The target was the GpW protein of Paracoccus chinensis. Its site combined a helical surface, partly acidic and partly hydrophobic, with a neighbouring strand that offered backbone hydrogen bonds.

Target sequence: MALSYDEEVELRAAIPALRLAIVSGTLRVTYDGKTVEYRSIAEMKEALRYAEDTLGRPARPSAIRFTSSKGF

Starting antibody Fv: VH: QVQLVQSGAEVKKPGSSVKVSCKASGGTLSNYYISWVRQAPGQGLEWMGGIFPRFSTANYAQKFQGRVTITADESTSTAYMELSSLRSEDTAVYYCARDVTKTFLPGLLGNFALAIWGQGTTVTVSS VL: QSALTQPASVSASPGQSITISCTGTSSDVRGYNYVSWYQQHPGKAPKLLIFDVSKRPSGVSHRFSGSKSGNTASLTISGLQAEDEADYYCASPISFNEFVFGTGTKVTVL

Predicted complex (target, then binder):
């Protein structure tokens, strides 16, 4: 199903913040006006994967015209 | 508009367990952190732990680790708190409360505040 | 664990202003900036008055304001009214998996 505006905003803000925190080895991250703490880098990677998967989920349009150069 | 309705009062014997429910009506628990807070007679408020129902990720205050289990059922908009090995000092009013902040990712919010409270459930532990 | 220390009681006459302090260690209050305040009348559930140090939820009177300096957060009640007689609690995250309430303050309206 389509994401709400608020959900999309949060997930798009969270992805770069989580990537930076994972690379930096820090367990506290701030995004979208929220400060979030994790127990481990593994938990952060799970949250990142969830965010990426959720944003990558199409709404099932009948005609998708994205080029393969933008898809992975 | 959103109300948290808790299960009724309970009288328990030492050594037993109690499970208190907290159901949202007129809204949802799914994207909100749900906390459990207790208050012994004449005492202050004490945070016990909480859960994000969407992700089933529970967190517990150190004092209660090992005795408390917090769960949620997203399909019924209900959270639960179970406290085991009851003793007389567990006599208290137990509240559930929903956080002010809606969130769509797991993790423990550092900026959380309890906006909506249940009516409380009195648990009395006596022989 | 760490507690947030509040005065046990504060009293004033109607129309006066009072300030309730909430003091923690350097890592409890200063590091997080997420102090919240709750009002509790006898026999009732607590009510959120202030969150994120100084924000009021909708429906909360502008007579309630919050601030923070160093390790101390403050709740100010201006124009004190009889219905303000209640217990008041601050709360803050203090470390991972630890959210703590202050010791509580009984406000008496003289």
């Amino acid at each position: 199903m389509a994401l709400s505006y608020d959900e999309e905003v949060e997930l798009r803000a969270a992805i770069p913040a989580l990537r930076l925190a994972i690379v930096s080895g820090t367990l506290r991250v701030t995004y979208d006006g929220k400060t979030v703490e994790y127990r481990s880098i593994a938990e952060m990677k799970e949250a990142l994967r969830y965010a990426e998967d959720t944003l990558g989920r199409p709404a099932r349009p009948s005609a998708i015209r994205f080029t393969s150069s933008k898809g992975f | 508009q959103v109300q948290l309705v808790q299960s009724g009062a309970e009288v328990k014997k030492p050594g037993s367990s109690v499970k208190v429910s907290c159901k949202a009506s007129g809204g949802t628990l799914s994207n909100y952190y749900i906390s459990w807070v207790r208050q012994a007679p004449g005492q202050g408020l004490e945070w016990m732990g909480g859960i994000f129902p969407r992700f089933s990720t529970a967190n517990y205050a150190q004092k209660f680790q090992g005795r408390v289990t917090i769960t949620a059922d997203e399909s019924t908009s209900t959270a639960y708190m179970e406290l085991s090995s009851l003793r007389s000092e567990d006599t208290a009013v137990y509240y559930c409360a929903r956080d002010v902040t809606k969130t769509f990712l797991p993790g423990l919010l550092g900026n959380f505040a309890l906006a909506i409270w249940g009516q409380g459930t009195t648990v009395t532990v006596s022989s | 664990q760490s507690a947030l220390t509040q005065p046990a009681s504060v009293s004033a006459s109607p129309g006066q202003s009072i300030t309730i302090s909430c003091t923690g260690t350097s890592s409890d209050v200063r590091g997080y900036n997420y102090v919240s305040w709750y009002q509790q009348h006898p026999g009732k559930a607590p009510k959120l008055l202030i969150f994120d140090v100084s924000k009021r939820p909708s429906g909360v009177s502008h007579r309630f304001s919050g601030s923070k300096s160093g390790n101390t957060a403050s709740l100010t009640i201006s124009g004190l009214q009889a219905e303000d007689e209640a217990d008041y609690y601050c709360a803050s995250p203090i470390s991972f998996n630890e959210f703590v309430f202050g010791t509580g303050t009984k406000v008496t309206v003289l």

All structures were computed rather than measured, so every effect on binding is a prediction. Binder residues carry H: or L: for the heavy or light chain, target residues have no prefix, and numbering is sequential along each chain. The parent is the best design at the time.

CDR-H3 supplied most of the starting interface. H:Thr103 hydrogen-bonded to Glu10, H:Phe104 lay against Asp6, Glu7 and Glu10, and H:Leu105 sat among Leu11, Tyr31, Tyr50 and Ala51. The loop's backbone also bonded to Lys34, Thr35, Glu37 and Tyr38. Around it, H:Phe55 met Tyr50, L:Tyr34 met Thr35, and L:Phe96 covered Glu37 to Arg39.

## Mutant 1

H:F55S + H:T103H + H:L109V weakened predicted binding. H:Ser55 no longer reached Tyr50, and H:His103 traded the hydrogen bond to Glu10 for contact with Lys34. H:Val109 left Lys34 and only grazed Thr35 and Val36. Lost aromatic packing and the lost hydrogen bond were both plausible causes.

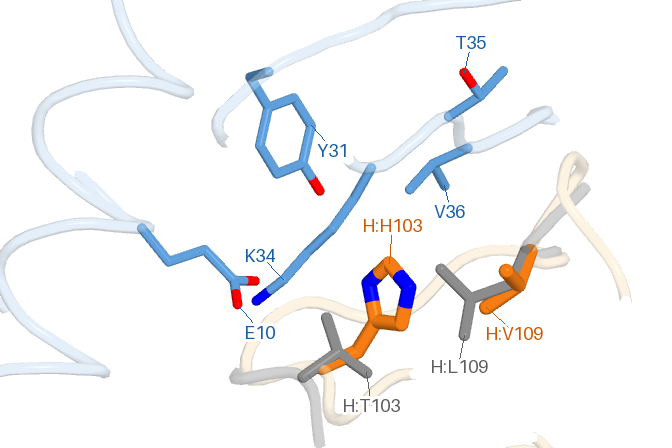
H:T103H and H:L109V near Glu10, Lys34 and Val36, with old side chains gray, new ones orange and target residues blue. Each close-up shows one of several predicted models, with close polar atoms joined by dashes; the discussion ignores those that don't recur across predictions.

## Mutant 2

After H:T103S + H:L109V, the binder showed a large loss in modelled affinity. Serine kept the bond to Glu10, while valine made no lasting contact. Hydrogen bonds vanished between H:Leu105 and Glu10, H:Leu108 and Glu37, and H:Asn111 and Thr35, suggesting that two conservative changes had together unsettled the loop.

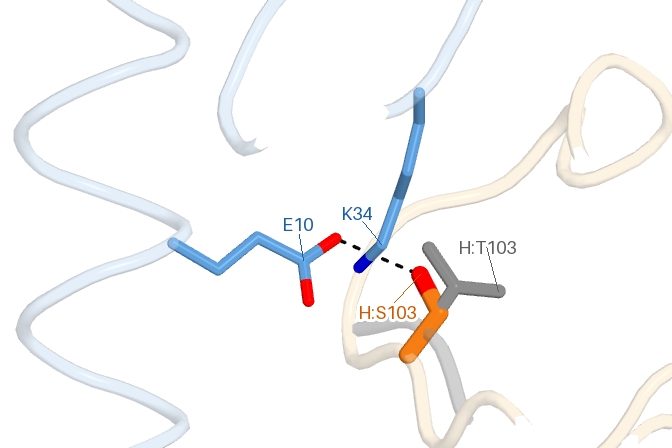
H:T103S beside Glu10 and Lys34.

## Mutant 3

With L:Y34S + L:S95V in the binder, predicted affinity held about level. L:Ser34 gave up the tyrosine's hydrogen bond and packing with Thr35. L:Val95 brushed Glu37, where serine had made no steady contact, and H:Asn111 gained packing against Lys34. Either the tyrosine contributed little or these gains offset it. The starting design remained the parent.

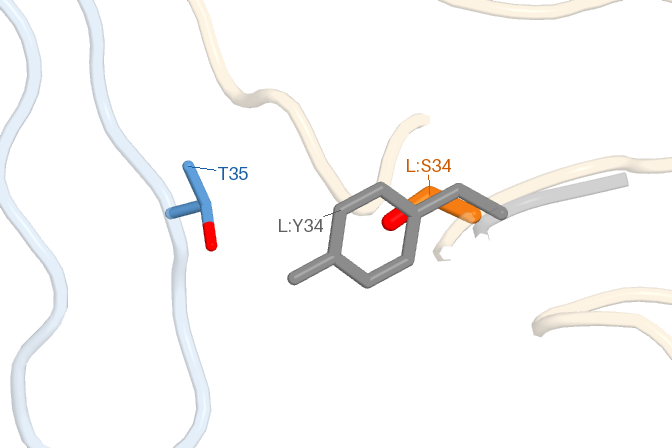
L:Y34S beside Thr35.

## Mutant 4

For H:L109I + H:G110L + L:F96I, the computed verdict was beneficial. H:Leu110 kept glycine's backbone bond to Thr35 and added packing against Arg28 and Glu37, whose charged ends sit on carbon stems that a leucine can cover. H:Ile109 touched the strand only lightly, and L:Ile96 kept just a glancing contact with Glu37. The new leucine was the likeliest source of the gain, though it was not tested alone. All three changes were carried forward.

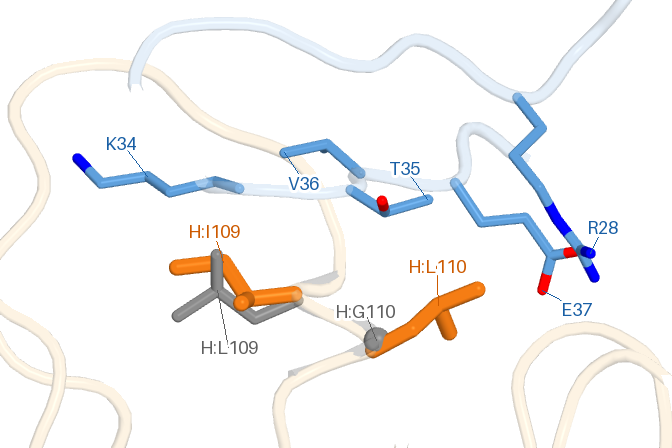
H:G110L and H:L109I with Arg28 and the stretch from Lys34 to Glu37.

## Mutant 5

For H:A58T + L:I94L, binding was predicted to improve. H:Thr58 skimmed Arg39 just as alanine had, and neither L:Ile94 nor its replacement made a steady target contact. The contacts did not explain the gain. This mutant became the parent.

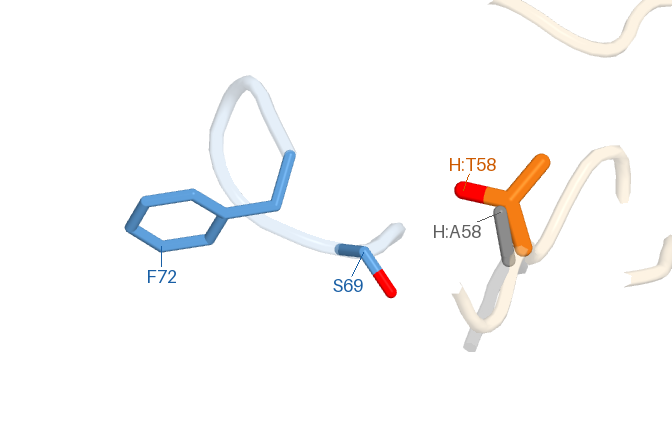
H:A58T with Ser69 and Phe72.

## Mutant 6

H:T57E + H:L105K + H:L110S greatly weakened predicted binding, and the complex could not be modelled reliably. In the parent, H:Thr57 made no steady contact, H:Leu105 nestled among Leu11, Tyr31 and Tyr50, and H:Leu110 covered Arg28 and Glu37. Burying a lysine in that hydrophobic pocket would probably be costly, and serine would offer little of H:Leu110's packing.

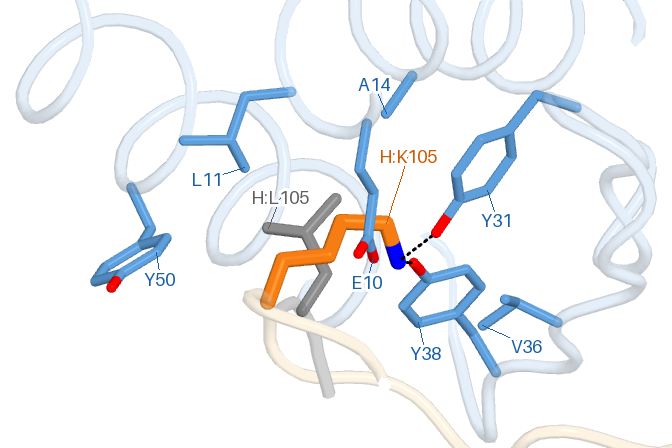
H:L105K among Leu11, Tyr31 and Tyr50.

## Mutant 7

After H:T57R + H:I109T + L:Y34F, modelled affinity roughly matched that of the parent, which was retained. H:Arg57 formed a new salt bridge with Glu43 but also lay against the like-charged Arg39, effects that may have cancelled. H:Thr109 rested on Lys34, which isoleucine had only grazed, and L:Phe34 kept the packing on Thr35 without the hydrogen bond. Elsewhere, H:Leu105 reached Ala47 and H:Pro106 lost its backbone bond to Tyr38.

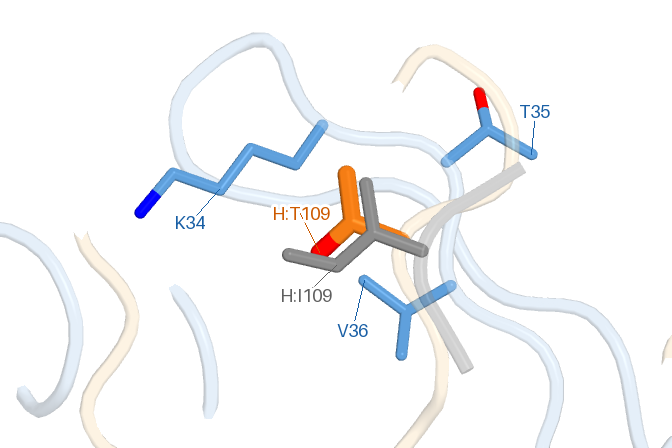
H:I109T beside Lys34, Thr35 and Val36.

## Mutant 8

When H:F55R + H:F104V + L:R30G went into the binder, predicted affinity fell sharply. H:Arg55 still met Tyr50, while H:Val104 lost Asp6 and picked up Leu11. Removing L:Arg30 took a positive charge away from Arg28, which gained a hydrogen bond from L:Tyr32. That looked favourable, so suspicion fell on the loss of the two aromatic rings.

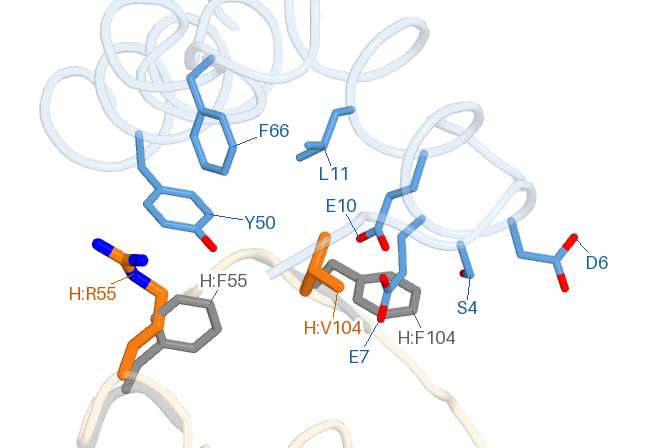
H:F104V and H:F55R with Asp6, Glu7, Glu10, Leu11 and Tyr50.

## Mutant 9

H:F104L + L:N97D was computed to be detrimental. Like valine, H:Leu104 exchanged Asp6 for Leu11 and kept its backbone bond to Glu10. L:Asp97 turned asparagine's packing on Arg39 into a salt bridge, and H:Lys102 formed another with Glu7. These apparently could not replace a broad, flat ring against the helix, although a cost from the aspartate was not excluded.

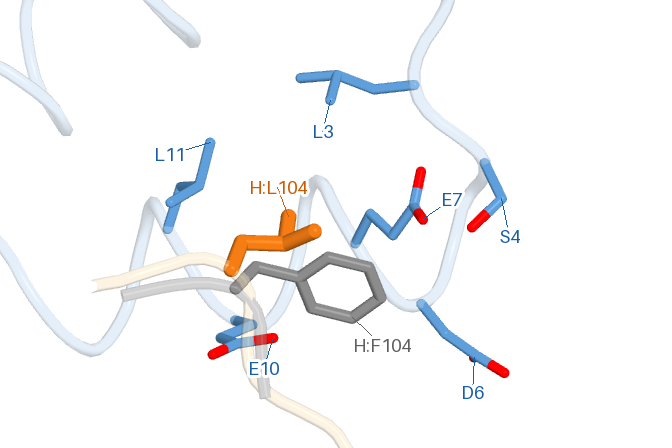
H:F104L against Asp6, Glu7, Glu10 and Leu11.

## Mutant 10

For H:L105W + H:P106M + H:G107F, binding was expected to deteriorate severely. No trustworthy bound arrangement emerged. In the parent, H:Leu105 occupied the pocket, H:Pro106 touched Ala47 and bonded through its backbone to Tyr38, and H:Gly107 skirted Val36 to Tyr38. Three bulkier residues probably crowded this space, and losing proline and glycine may have reshaped the loop.

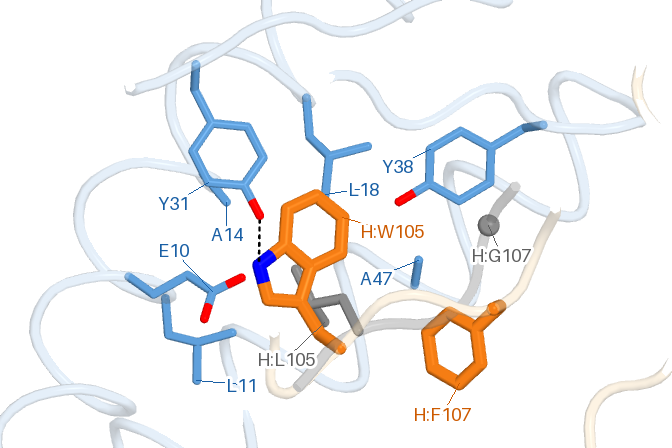
H:L105W and H:G107F near Leu11, Tyr31, Tyr38 and Ala47.

## Mutant 11

H:R54I + H:F104L weakened modelled binding. The parent's H:Arg54 made a salt bridge with Glu7 and a hydrogen bond to Tyr50, neither of which an isoleucine side chain could supply. H:Leu104 lay against Glu7 and Leu11 but lost the ring's packing on Asp6 and Glu10. Either change could have accounted for the decline.

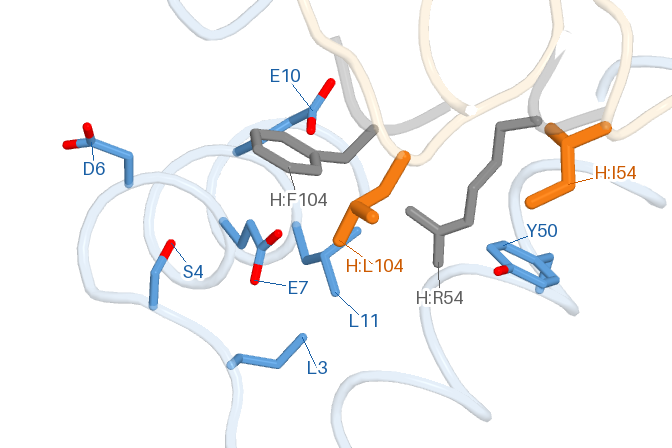
H:F104L and H:R54I with Asp6, Glu7, Glu10 and Tyr50.

## Mutant 12

After H:F55M + H:T103R + H:F104H, the binder showed a steep loss in predicted affinity. Methionine stayed on Tyr50, and histidine kept the contacts of H:Phe104 while adding a hydrogen bond to Glu10. H:Arg103, however, left Glu10 for Lys34, and H:Lys102 lost its backbone bond to that lysine. The long arginine may have disturbed the loop, and the retained contacts may have been poorer than those of the phenylalanines.

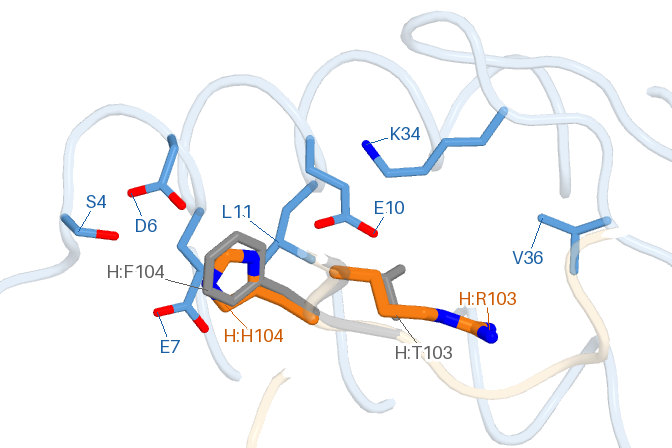
H:F104H and H:T103R near Asp6, Glu7, Glu10 and Lys34.

## Mutant 13

With H:T103S + H:L110G + L:R30G in place, computed affinity fell far below the parent's. Glycine at H:110 kept the backbone bond to Thr35 but lost the packing on Arg28 and Glu37, both of which L:Tyr32 now contacted. H:Ser103 still bonded to Glu10, and L:Gly30 removed a like charge near Arg28. The result fitted a role for H:Leu110, but both other changes had also appeared in earlier large losses.

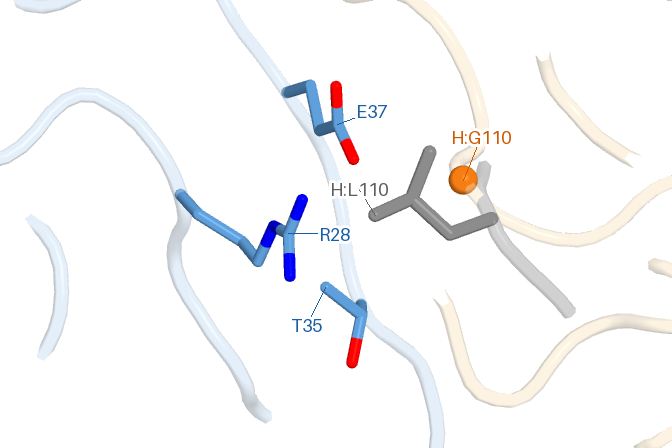
H:L110G beside Arg28, Thr35 and Glu37.

## Mutant 14

The predicted verdict on H:F104A + L:I96F + L:N97D was detrimental. H:Ala104 kept the backbone bond to Glu10, but its packing shrank to Glu7 alone. The restored L:Phe96 again covered Glu37 to Arg39, and L:Asp97 formed a salt bridge with Arg39. Extra light-chain contact seemed unable to make up for the uncovered helix.

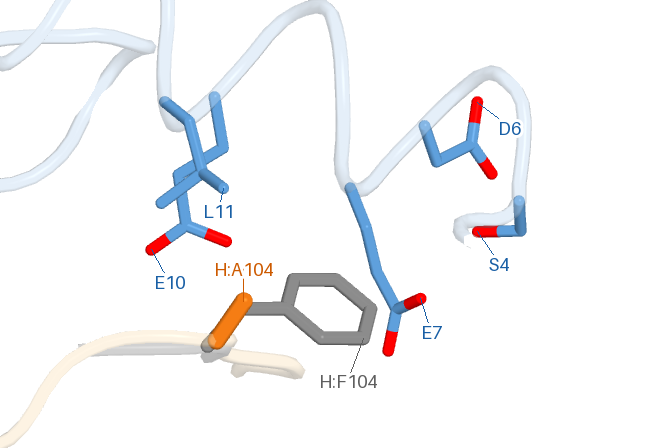
H:F104A with Asp6, Glu7 and Glu10.

## Mutant 15

For H:L105Y + H:I109R + L:I96V, modelled binding deteriorated greatly. H:Tyr105 kept leucine's partners and also reached Glu10, Ala14 and Leu18. H:Arg109 lay on Lys34 and Val36, and L:Val96 on Glu37, where the isoleucines had made only slight contact. Meanwhile, H:Thr103 lost its bond to Glu10. Tyrosine may have overfilled the pocket, and arginine beside Lys34 may have added repulsion.

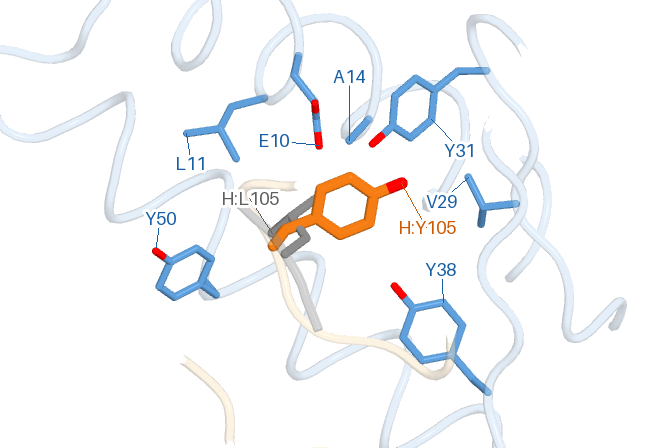
H:L105Y among Glu10, Leu11, Ala14, Tyr31 and Tyr50.

## Mutant 16

H:F55L + H:I109T weakened predicted binding by a wide margin. H:Leu55 still met Tyr50, H:Thr109 settled on Lys34, and L:Ile96 gained contacts with Glu37 and Tyr38, so the contacts alone did not explain the loss. Because H:I109T had been tolerated in mutant 7, albeit alongside other changes, the missing ring at H:55 was the stronger suspect.

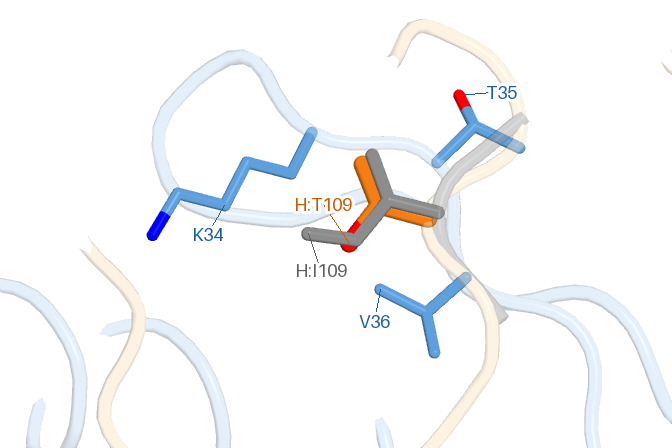
H:I109T alongside Lys34, Thr35 and Val36.

## The best design and what the target favoured

Mutant 5 was the best design overall, differing from the start by H:A58T + H:L109I + H:G110L + L:I94L + L:F96I. It was predicted to bind better than the starting Fv, with moderate confidence in its modelled interface.

Final sequence: VH: QVQLVQSGAEVKKPGSSVKVSCKASGGTLSNYYISWVRQAPGQGLEWMGGIFPRFSTTNYAQKFQGRVTITADESTSTAYMELSSLRSEDTAVYYCARDVTKTFLPGLILNFALAIWGQGTTVTVSS VL: QSALTQPASVSASPGQSITISCTGTSSDVRGYNYVSWYQQHPGKAPKLLIFDVSKRPSGVSHRFSGSKSGNTASLTISGLQAEDEADYYCASPLSINEFVFGTGTKVTVL

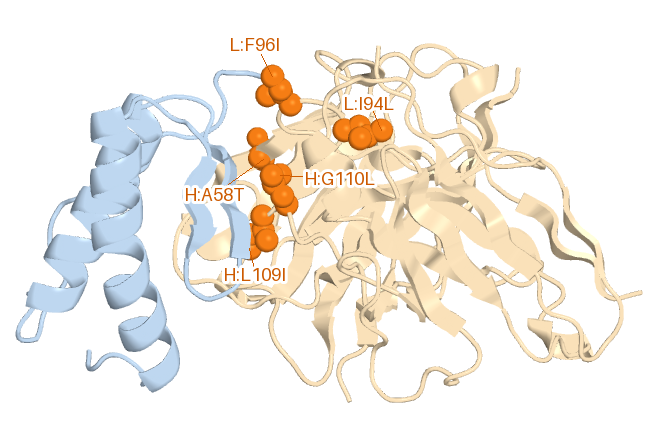
The whole final complex, with the target pale blue, the binder pale orange and side chains that differ from the start as orange spheres.

The predictions favoured a CDR-H3 that paired its backbone with Thr35 and Glu37 while covering the adjacent helices. Since every mutant combined changes, the preferences at single positions are inferences. They pointed to threonine at H:103 for Glu10, phenylalanine at H:104 across Asp6, Glu7 and Glu10, and leucine at H:105 in the pocket of Leu11, Tyr31 and Tyr50, followed by proline and glycine. Leucine at H:110 suited Arg28 and Glu37. In CDR-H2, arginine at H:54 linked Glu7 and Tyr50, and phenylalanine at H:55 lay against Tyr50.

L:34 appeared tolerant, and H:109 accommodated leucine, isoleucine and, in one combination, threonine. The predictions disfavoured mutants that put charge or extra bulk at H:105, shrank H:Leu110, or replaced H:Phe55, H:Thr103 or H:Phe104, even conservatively. No mutant that added a salt bridge was predicted to bind better than its parent.